Binder mutations at the surface of a HotDog ACOT-type domain

A tryptophan in a loop of the target, a HotDog ACOT-type domain-containing protein, flanks a site made of strands and a neighbouring helix. Its partner here is a 90-residue minibinder. Every structure and binding effect described is computed rather than measured.

Target sequence: MTGSDTNLLGTVHGGVIMKLVDDAAGAVAGRHSEGPAVTASMDEMAFLEPVRVGDLVHVKAQVNWTGRSSMEIGVRVLAERWNESTPATQVGSAYLVFAAVDADGKPRPVPPVIPESERDKRRYQEAEIRRTHRLARRRAIKELRAKRTDEGSEHDGRR

Starting binder: MRLRLPILPSAPPEQVLWVHAVGENGEPVVLLVVLGGGDVILPHVNPDASDEDRRRVREVVRRLREAAAAGEGLLEITDDELQALVRVAR

Computed backbone of the complex, before any changes:
């Protein structure tokens, strides 16, 4: 499906880029945790510039942050036109959470990442911010849903 | 013609660089993976690839590893080498 897999300007669909991102992040998560790791969420994905047919695409991934059995993987996507003098341009970025699991799918401990450079420390702090907001949002939505269930139960006499 | 592949000669061991070629149908093909420390992996090797293509790919990988060991950031390859990489990766 050539026409529908690319837009009218010869650019690559975002879903294709998302798969490349997940594949690279999974490799990093597996290497760092020394075993199976599965995608728990894609916390943020940004498409900054189009990727075109004929591009060389570079997907860089690294561990930003670790919890007990989870990790945040930061991913940058760069593209360069084949045989051009123009430097590679960042075309996307993403932050994914992976969970380390054992053969039974249960949580498995992850070695901690130790940020050393100032860049590593910034990445770690930024990951903590993303995690805090993600958890707060999840909790707020869960509480709202529980309130609607309780209100329905309180009104059950009307039906 | 010459093509550039970025090399990560000093990347931390936990970084991974995947190099893809985006063909005419918009489907990317993973050509190779460069790991922190300069290791190079071919994630898939087409069993039907010709001996000629396999030889070209082995030479590209050898040059990439040597460039990484030398601290070089890019390796130029020919169009024939790129096409061999694509055919072997499929």
């Amino acid at each position: 499906m050539t026409g529908s897999d690319t837009n009218l300007l010869g650019t690559v669909h975002g879903g294709v880029i998302m798969k490349l991102v997940d594949d690279a992040a999974g490799a990093v998560a597996g290497r760092h945790s020394e075993g199976p790791a599965v995608t728990a969420s894609m916390d943020e994905m940004a498409f900054l510039e189009p990727v075109r047919v004929g591009d060389l695409v570079h997907v860089k991934a690294q561990v930003n942050w670790t919890g007990r059995s989870s990790m945040e993987i930061g991913v940058r996507v760069l593209a360069e036109r084949w045989n051009e003098s123009t430097p590679a341009t960042q075309v996307g970025s993403a932050y994914l959470v992976f969970a380390a699991v054992d053969a039974d799918g249960k949580p498995r401990p992850v070695p901690p990442v130790i940020p050393e450079s100032e860049r590593d420390k910034r990445r770690y702090q930024e990951a903590e911010i993303r995690r805090t907001h993600r958890l707060a949002r999840r909790r707020a939505i869960k509480e709202l849903r529980a309130k609607r269930t309780d209100e329905g139960s309180e009104h059950d006499g009307r039906r | 013609m010459r093509l550039r592949l970025p090399i990560l000669p000093s990347a931390p061991p936990e970084q991974v660089l995947w190099v893809h070629a985006v063909g005419e149908n918009g489907e990317p093909v993973v050509l190779l993976v460069v790991l922190g420390g300069g290791d190079v992996i071919l994630p898939h090797v087409n069993p039907d690839a010709s001996d000629e293509d396999r030889r070209r790919v082995r030479e590209v990988v050898r040059r990439l590893r040597e460039a990484a060991a030398a601290g070089e950031g890019l390796l130029e390859i020919t169009d024939d080498e790129l096409q061999a990489l694509v055919r072997v990766a499929r």

At the start, the binder's second strand pairs with the target backbone between Gly54 and Ala61, while binder Met1, Leu3 and Leu82 gather around that tryptophan, target Trp82. Each step mutates the parent sequence, meaning the best design so far, and is compared with it.

Step 1. Carrying Leu31 to Arg and Leu82 to Phe, the binder is predicted to attach less firmly. In the parent sequence, third-strand Leu31 grazes target Leu56, and Leu82, in the second helix, rests on target Trp82. The variant has no reliable pose, so a poor fit of the new charge or ring is only a guess.

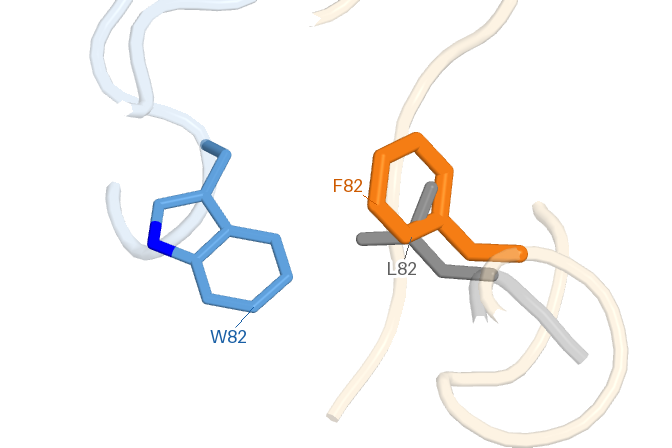
Binder Leu82 to Phe beside target Trp82, with the old side chain gray, the new one orange and the target's residues blue. In every panel, a dashed line is a polar contact in that particular model; the discussion ignores those that don't recur across predictions.

Step 2. With Leu5 to Ile and Leu17 to Phe, the design is expected to be a weaker binder than the parent sequence. First-strand Leu5 originally brushes target Leu56, and second-strand Leu17 lies against target His58 and Lys60. Both replacements remain hydrophobic, suggesting a problem of shape, but their contacts are uncertain.

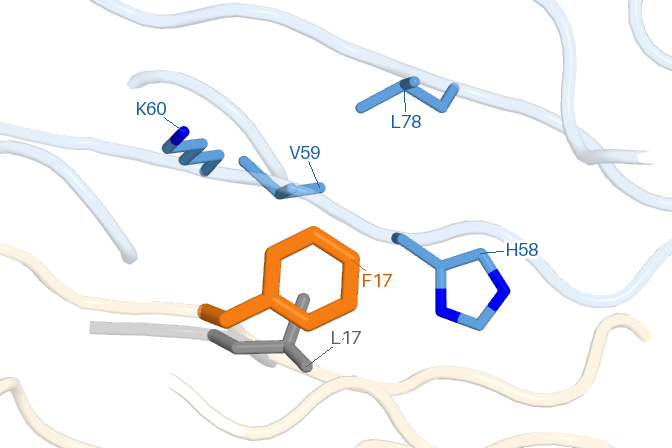
Binder Leu17 to Phe near target His58, Val59, Lys60 and Leu78.

Step 3. For Val22 to Ala with Leu82 to Glu, the predicted verdict is impaired binding. Binder Val22 makes backbone hydrogen bonds with target Gly54 and Asp55, which alanine could in principle keep. Glutamate may suit target Trp82 less than leucine does, though no dependable pose confirms this.

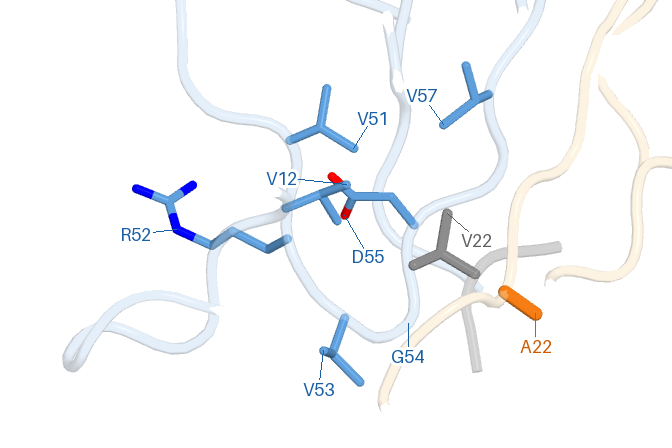
Binder Val22 to Ala, overlaid on the earlier pose, near target Val53, Gly54 and Asp55.

Step 4. Carrying Glu14 to Leu and Trp18 to Leu, the binder is modelled to hold on less firmly. Its loop residue Glu14 originally meets target His32, and second-strand Trp18 covers Asp23, Ala24 and Ala27 of the target helix. Leucine may cover too little, but the variant's placement is unresolved.

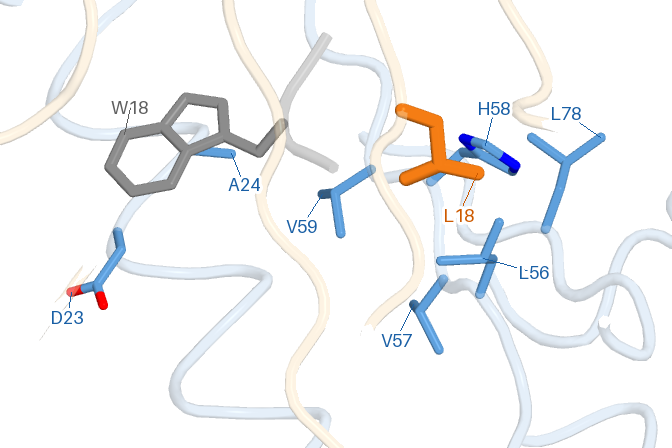
Binder Trp18 to Leu, overlaid on the earlier pose, near target Asp23, Ala24 and Val59.

Step 5. Val16 to Lys with Glu27 to Asn is predicted to give a weaker binder. Binder Val16 leans on target Val28, while third-strand Glu27 sits near the like-charged target Asp5. Putting lysine into a hydrophobic contact could outweigh any relief of repulsion, although the new contacts cannot be established.

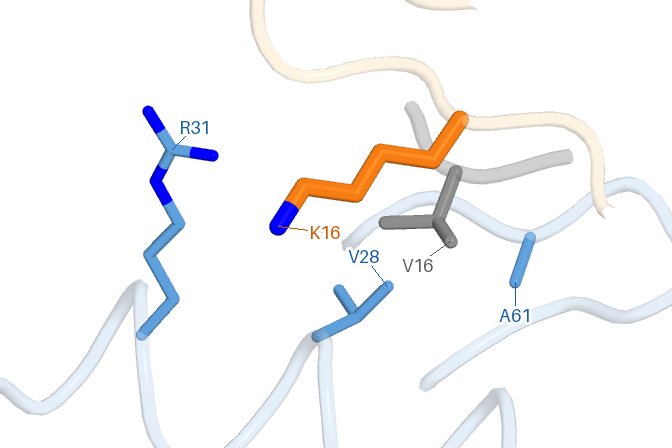
Binder Val16 to Lys near target Val28, Arg31 and Ala61.

Step 6. For Val22 to Lys with Asn25 to Arg, the computed verdict is an impaired binder. Binder Val22 belongs to the strand pairing, and loop residue Asn25 only skims target Asp5 and Thr6. Long positive side chains may fit poorly here, but without a trustworthy pose the cause stays open.

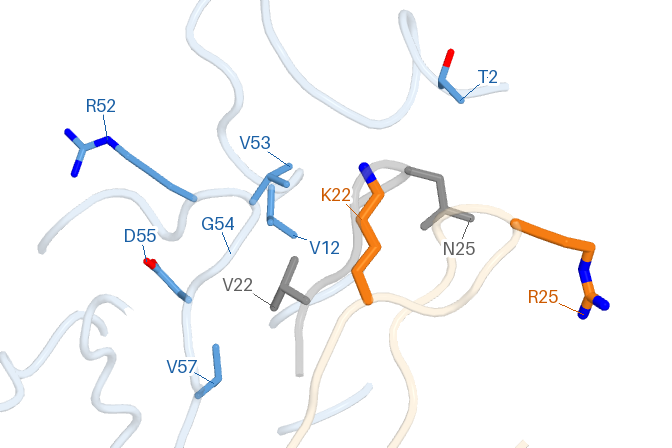
Binder Val22 to Lys and Asn25 to Arg, overlaid on the earlier pose, near target Arg52, Gly54 and Asp55.

Step 7. Carrying Leu3 to Gln and Leu35 to Ala, the binder is expected to attach less firmly. First-strand Leu3 originally contacts target Trp82, and third-strand Leu35 contacts target Arg31. A polar or shortened side chain plausibly gives up packing, though this variant cannot be placed reliably. The starting binder remains the parent sequence.

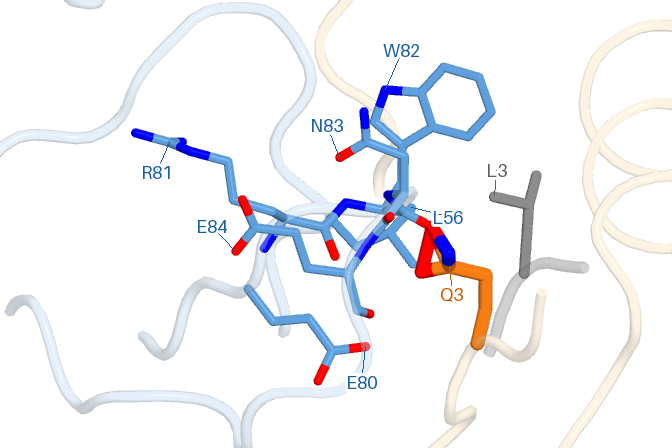
Binder Leu3 to Gln near target Leu56, Glu80 and Trp82.

Step 8. With Glu14 to Asp and Gly23 to Ile, the design is predicted to be a far stronger binder. Second-strand Gly23 hardly reaches target Val53, whereas isoleucine nestles among target Val12, Val53 and Val57 and hydrogen-bonds, backbone to backbone, with target Gly54. The shorter binder Asp14 only grazes target Val28, Arg31 and His32. The pose shifts: binder Gln15 now pairs with target Val63, and binder Val16 releases target Ala61. Filling the valine patch seems the likelier cause, though this step cannot separate the mutations. Both are carried forward.

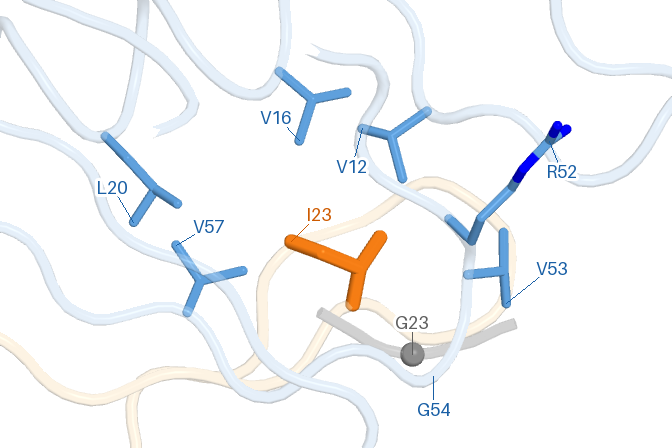
Binder Gly23 to Ile near target Val12, Val53 and Val57, with the old binder overlaid on the new pose.

Step 9. For Gln15 to Asp with Ile23 to Gly, the predicted verdict is severely impaired binding. Binder loop position 15 trades target His32 and Val63 for Gln62, and glycine vacates the valine patch. In the shifted pose, a new salt bridge from binder Arg4 to target Glu80 apparently cannot compensate.

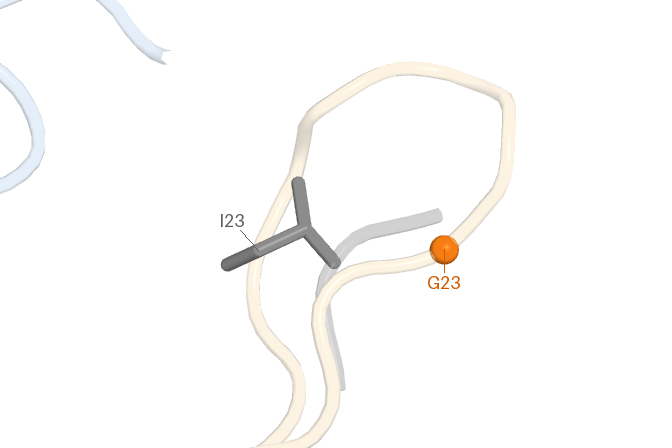
Binder Ile23 to Gly, with the old binder overlaid on the new pose.

Step 10. Carrying Gln15 to Leu and Ile23 to Trp, the binder is modelled to attach far less firmly. Binder Leu15 loses the backbone bond to target Val63, and Trp23 merely brushes target Val53. The rigid ring may be too bulky for the patch, although either mutation could account for the drop.

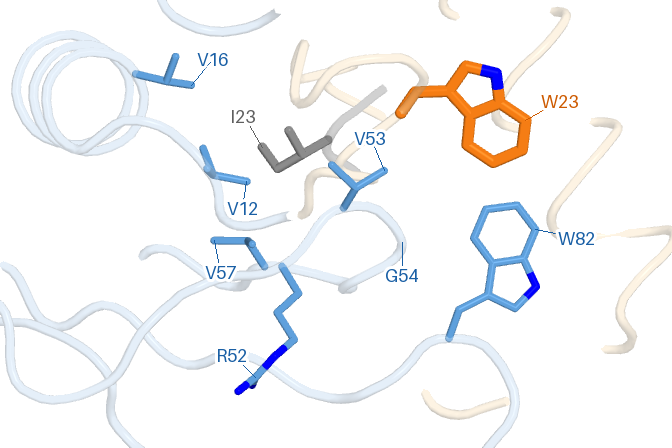
Binder Ile23 to Trp near target Val12, Val53 and Val57.

Step 11. With Ile23 to Met and Asn46 to Ser, the design is expected to bind much like the parent sequence, which stays in place. Methionine keeps the contacts with target Val12, Val57 and Gly54, suggesting that a flexible hydrophobic chain can stand in for isoleucine. Binder loop position 46 has no lasting target contact either way.

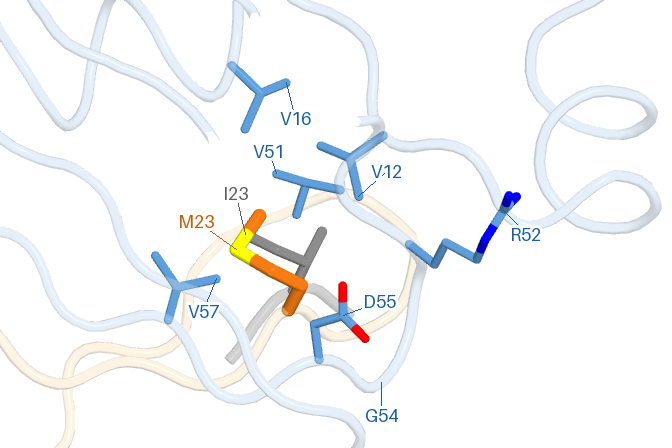
Binder Ile23 to Met near target Val12, Gly54 and Val57.

Step 12. For Val22 to Met with Ile23 to Leu, the computed verdict is a roughly equivalent binder, and neither is kept. Binder position 22 exchanges target Leu56 and Trp82 for Gly54. Leucine settles against target Val12, Val51 and Val57, apparently doing the same hydrophobic job as isoleucine.

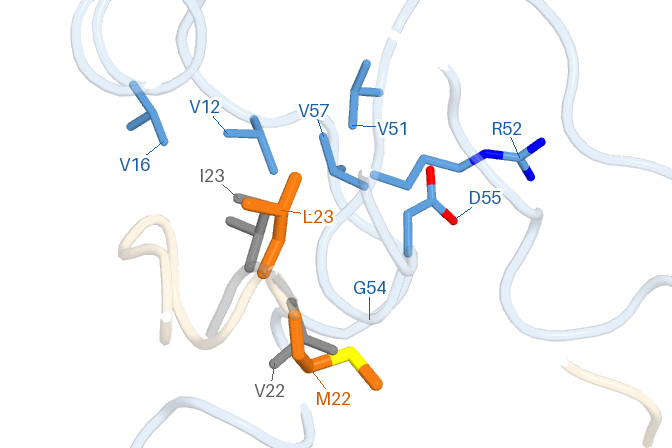
Binder Ile23 to Leu and Val22 to Met near target Val12, Val51, Gly54 and Val57.

Step 13. Carrying Met1 to Arg and Ile23 to Gly, the binder is predicted to hold on far less firmly. Its terminal Met1 lies against target Leu56 and Trp82, whereas arginine finds no stable partner. Glycine empties the valine patch, and the pose shifts, separating binder Gln15 from target Val63.

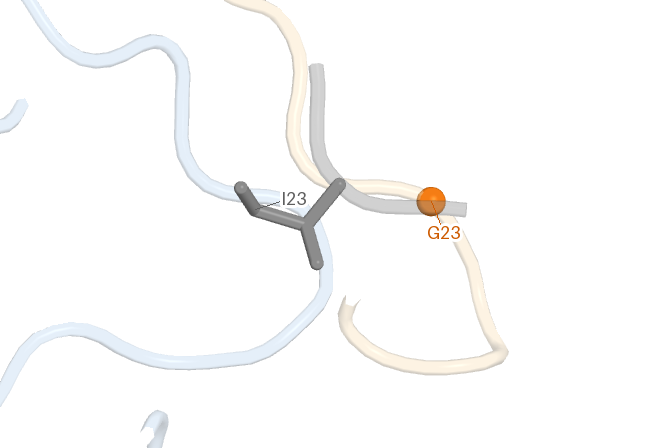
Binder Ile23 to Gly, with the old binder superimposed on the new pose.

Step 14. Arg4 to Glu with Ile23 to Ala is expected to give a far weaker binder. First-strand position 4 swaps packing against target His58 and Leu78 for a salt bridge with target Lys60. Alanine scarcely reaches target Val53 and the pose shifts, suggesting that a methyl group is too small an anchor.

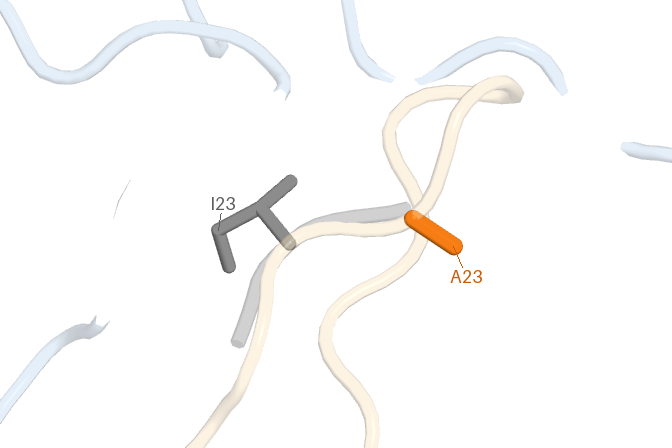
Binder Ile23 to Ala, with the old binder overlaid on the new pose.

Step 15. For Arg4 to Ser with Asn25 to Leu, the predicted verdict is little change, and neither is kept. Serine gives up arginine's packing but hydrogen-bonds through its backbone to target His58, while binder position 25 still just grazes target Val53. Neither original side chain seems essential here.

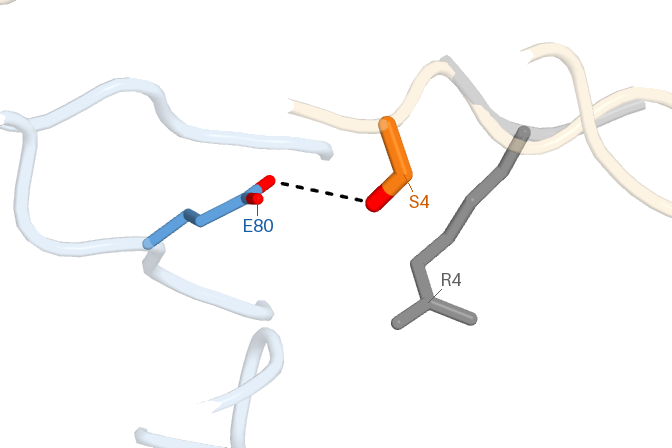
Binder Arg4 to Ser near target Glu80, with the old binder overlaid on the new pose.

Step 16. Carrying Ile23 to Gly and Asp79 to Glu, the binder is modelled to attach far less firmly. Position 79, in its second helix, loses only glancing contact with target Trp82 and Asn83. Glycine again abandons the valine patch and the pose shifts. Since binder Asp14 is still present, this points to Ile23 as the main source of the gain in step 8.

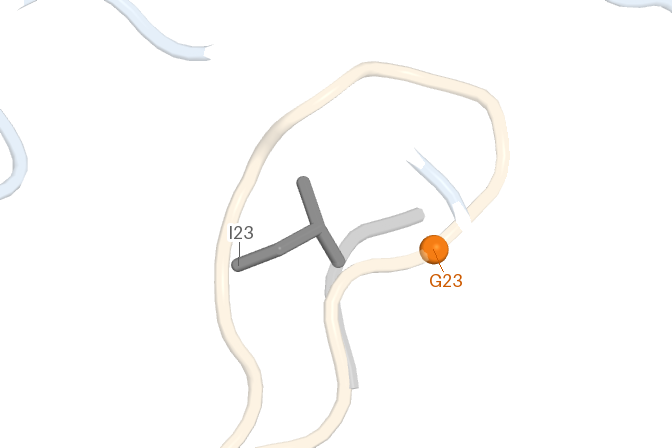
Binder Ile23 to Gly, with the old binder placed on the new pose.

Step 17. With Met1 to Arg and Leu3 to Trp, the design is predicted to be a stronger binder than the parent sequence, and both are kept. Binder Leu3 has no steady contact in the parent sequence, but Trp3 lies across target Leu56 and Glu80. Binder Arg1 replaces methionine's packing with a salt bridge to target Glu80 and hydrogen bonds to the backbone of target Arg81, Trp82 and Glu84. Binder Arg4 also bridges to that glutamate, while Ile23 loses its backbone bond to target Gly54. Arg1 finds no partner in step 13, so it may depend on Trp3, Ile23 or both.

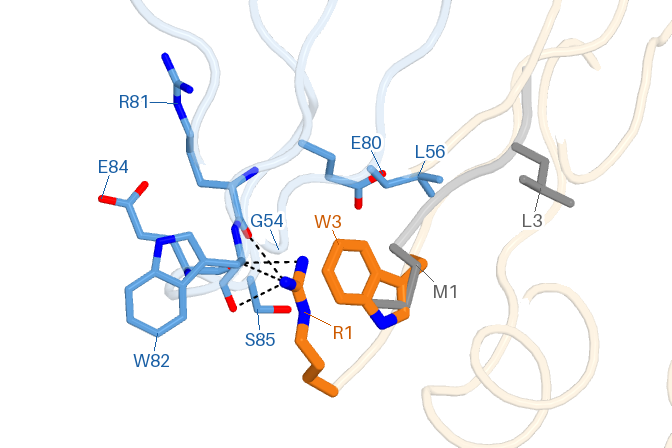
Binder Met1 to Arg and Leu3 to Trp near target Leu56, Glu80 and Trp82, with the old binder overlaid on the new pose.

The best design overall combines Met1 to Arg, Leu3 to Trp, Glu14 to Asp and Gly23 to Ile. It is predicted to bind far better than the start, with a confidently modelled interface.

Final binder: RRWRLPILPSAPPDQVLWVHAVIENGEPVVLLVVLGGGDVILPHVNPDASDEDRRRVREVVRRLREAAAAGEGLLEITDDELQALVRVAR

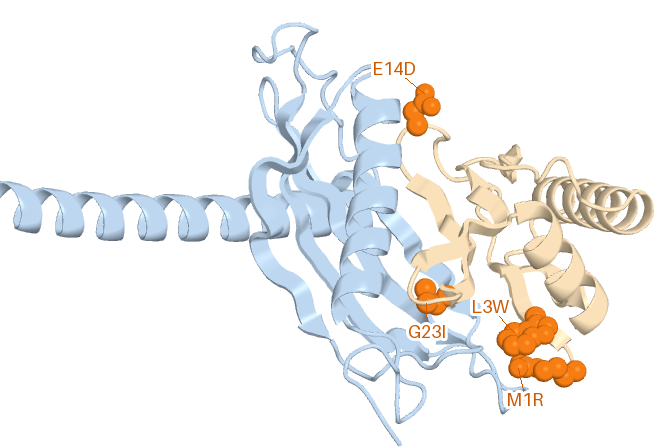
The whole final complex, with the target pale blue, the binder pale orange and side chains that differ from the start as orange spheres.

Against this target, the predictions favor a paired strand supported by side-chain packing. Binder Gln15, Leu17, Val19 and Ala21 bond to the backbone of target Val63, Ala61, Val59 and Val57, respectively, while binder Trp18 spreads over target His58, Lys60 and Leu78. The clearest preference is at binder position 23: a medium-sized hydrophobic side chain, whether isoleucine, leucine or methionine, to meet the valines around target Val12.

Near target Trp82, the predictions favor arginine at binder position 1 together with tryptophan at 3, supplying positive charge for target Glu80, hydrogen-bond donors for the loop backbone and a broad ring for target Leu56. Binder Leu82 also covers that leucine, and binder Asp14 and Leu35 meet target Arg31 with charge and packing.

Above all, they disfavor glycine, alanine and probably tryptophan at binder position 23. Charges at binder positions 16, 22 and 82, and smaller side chains at 18 and 35, also look unpromising, though that evidence comes from paired mutations with uncertain poses.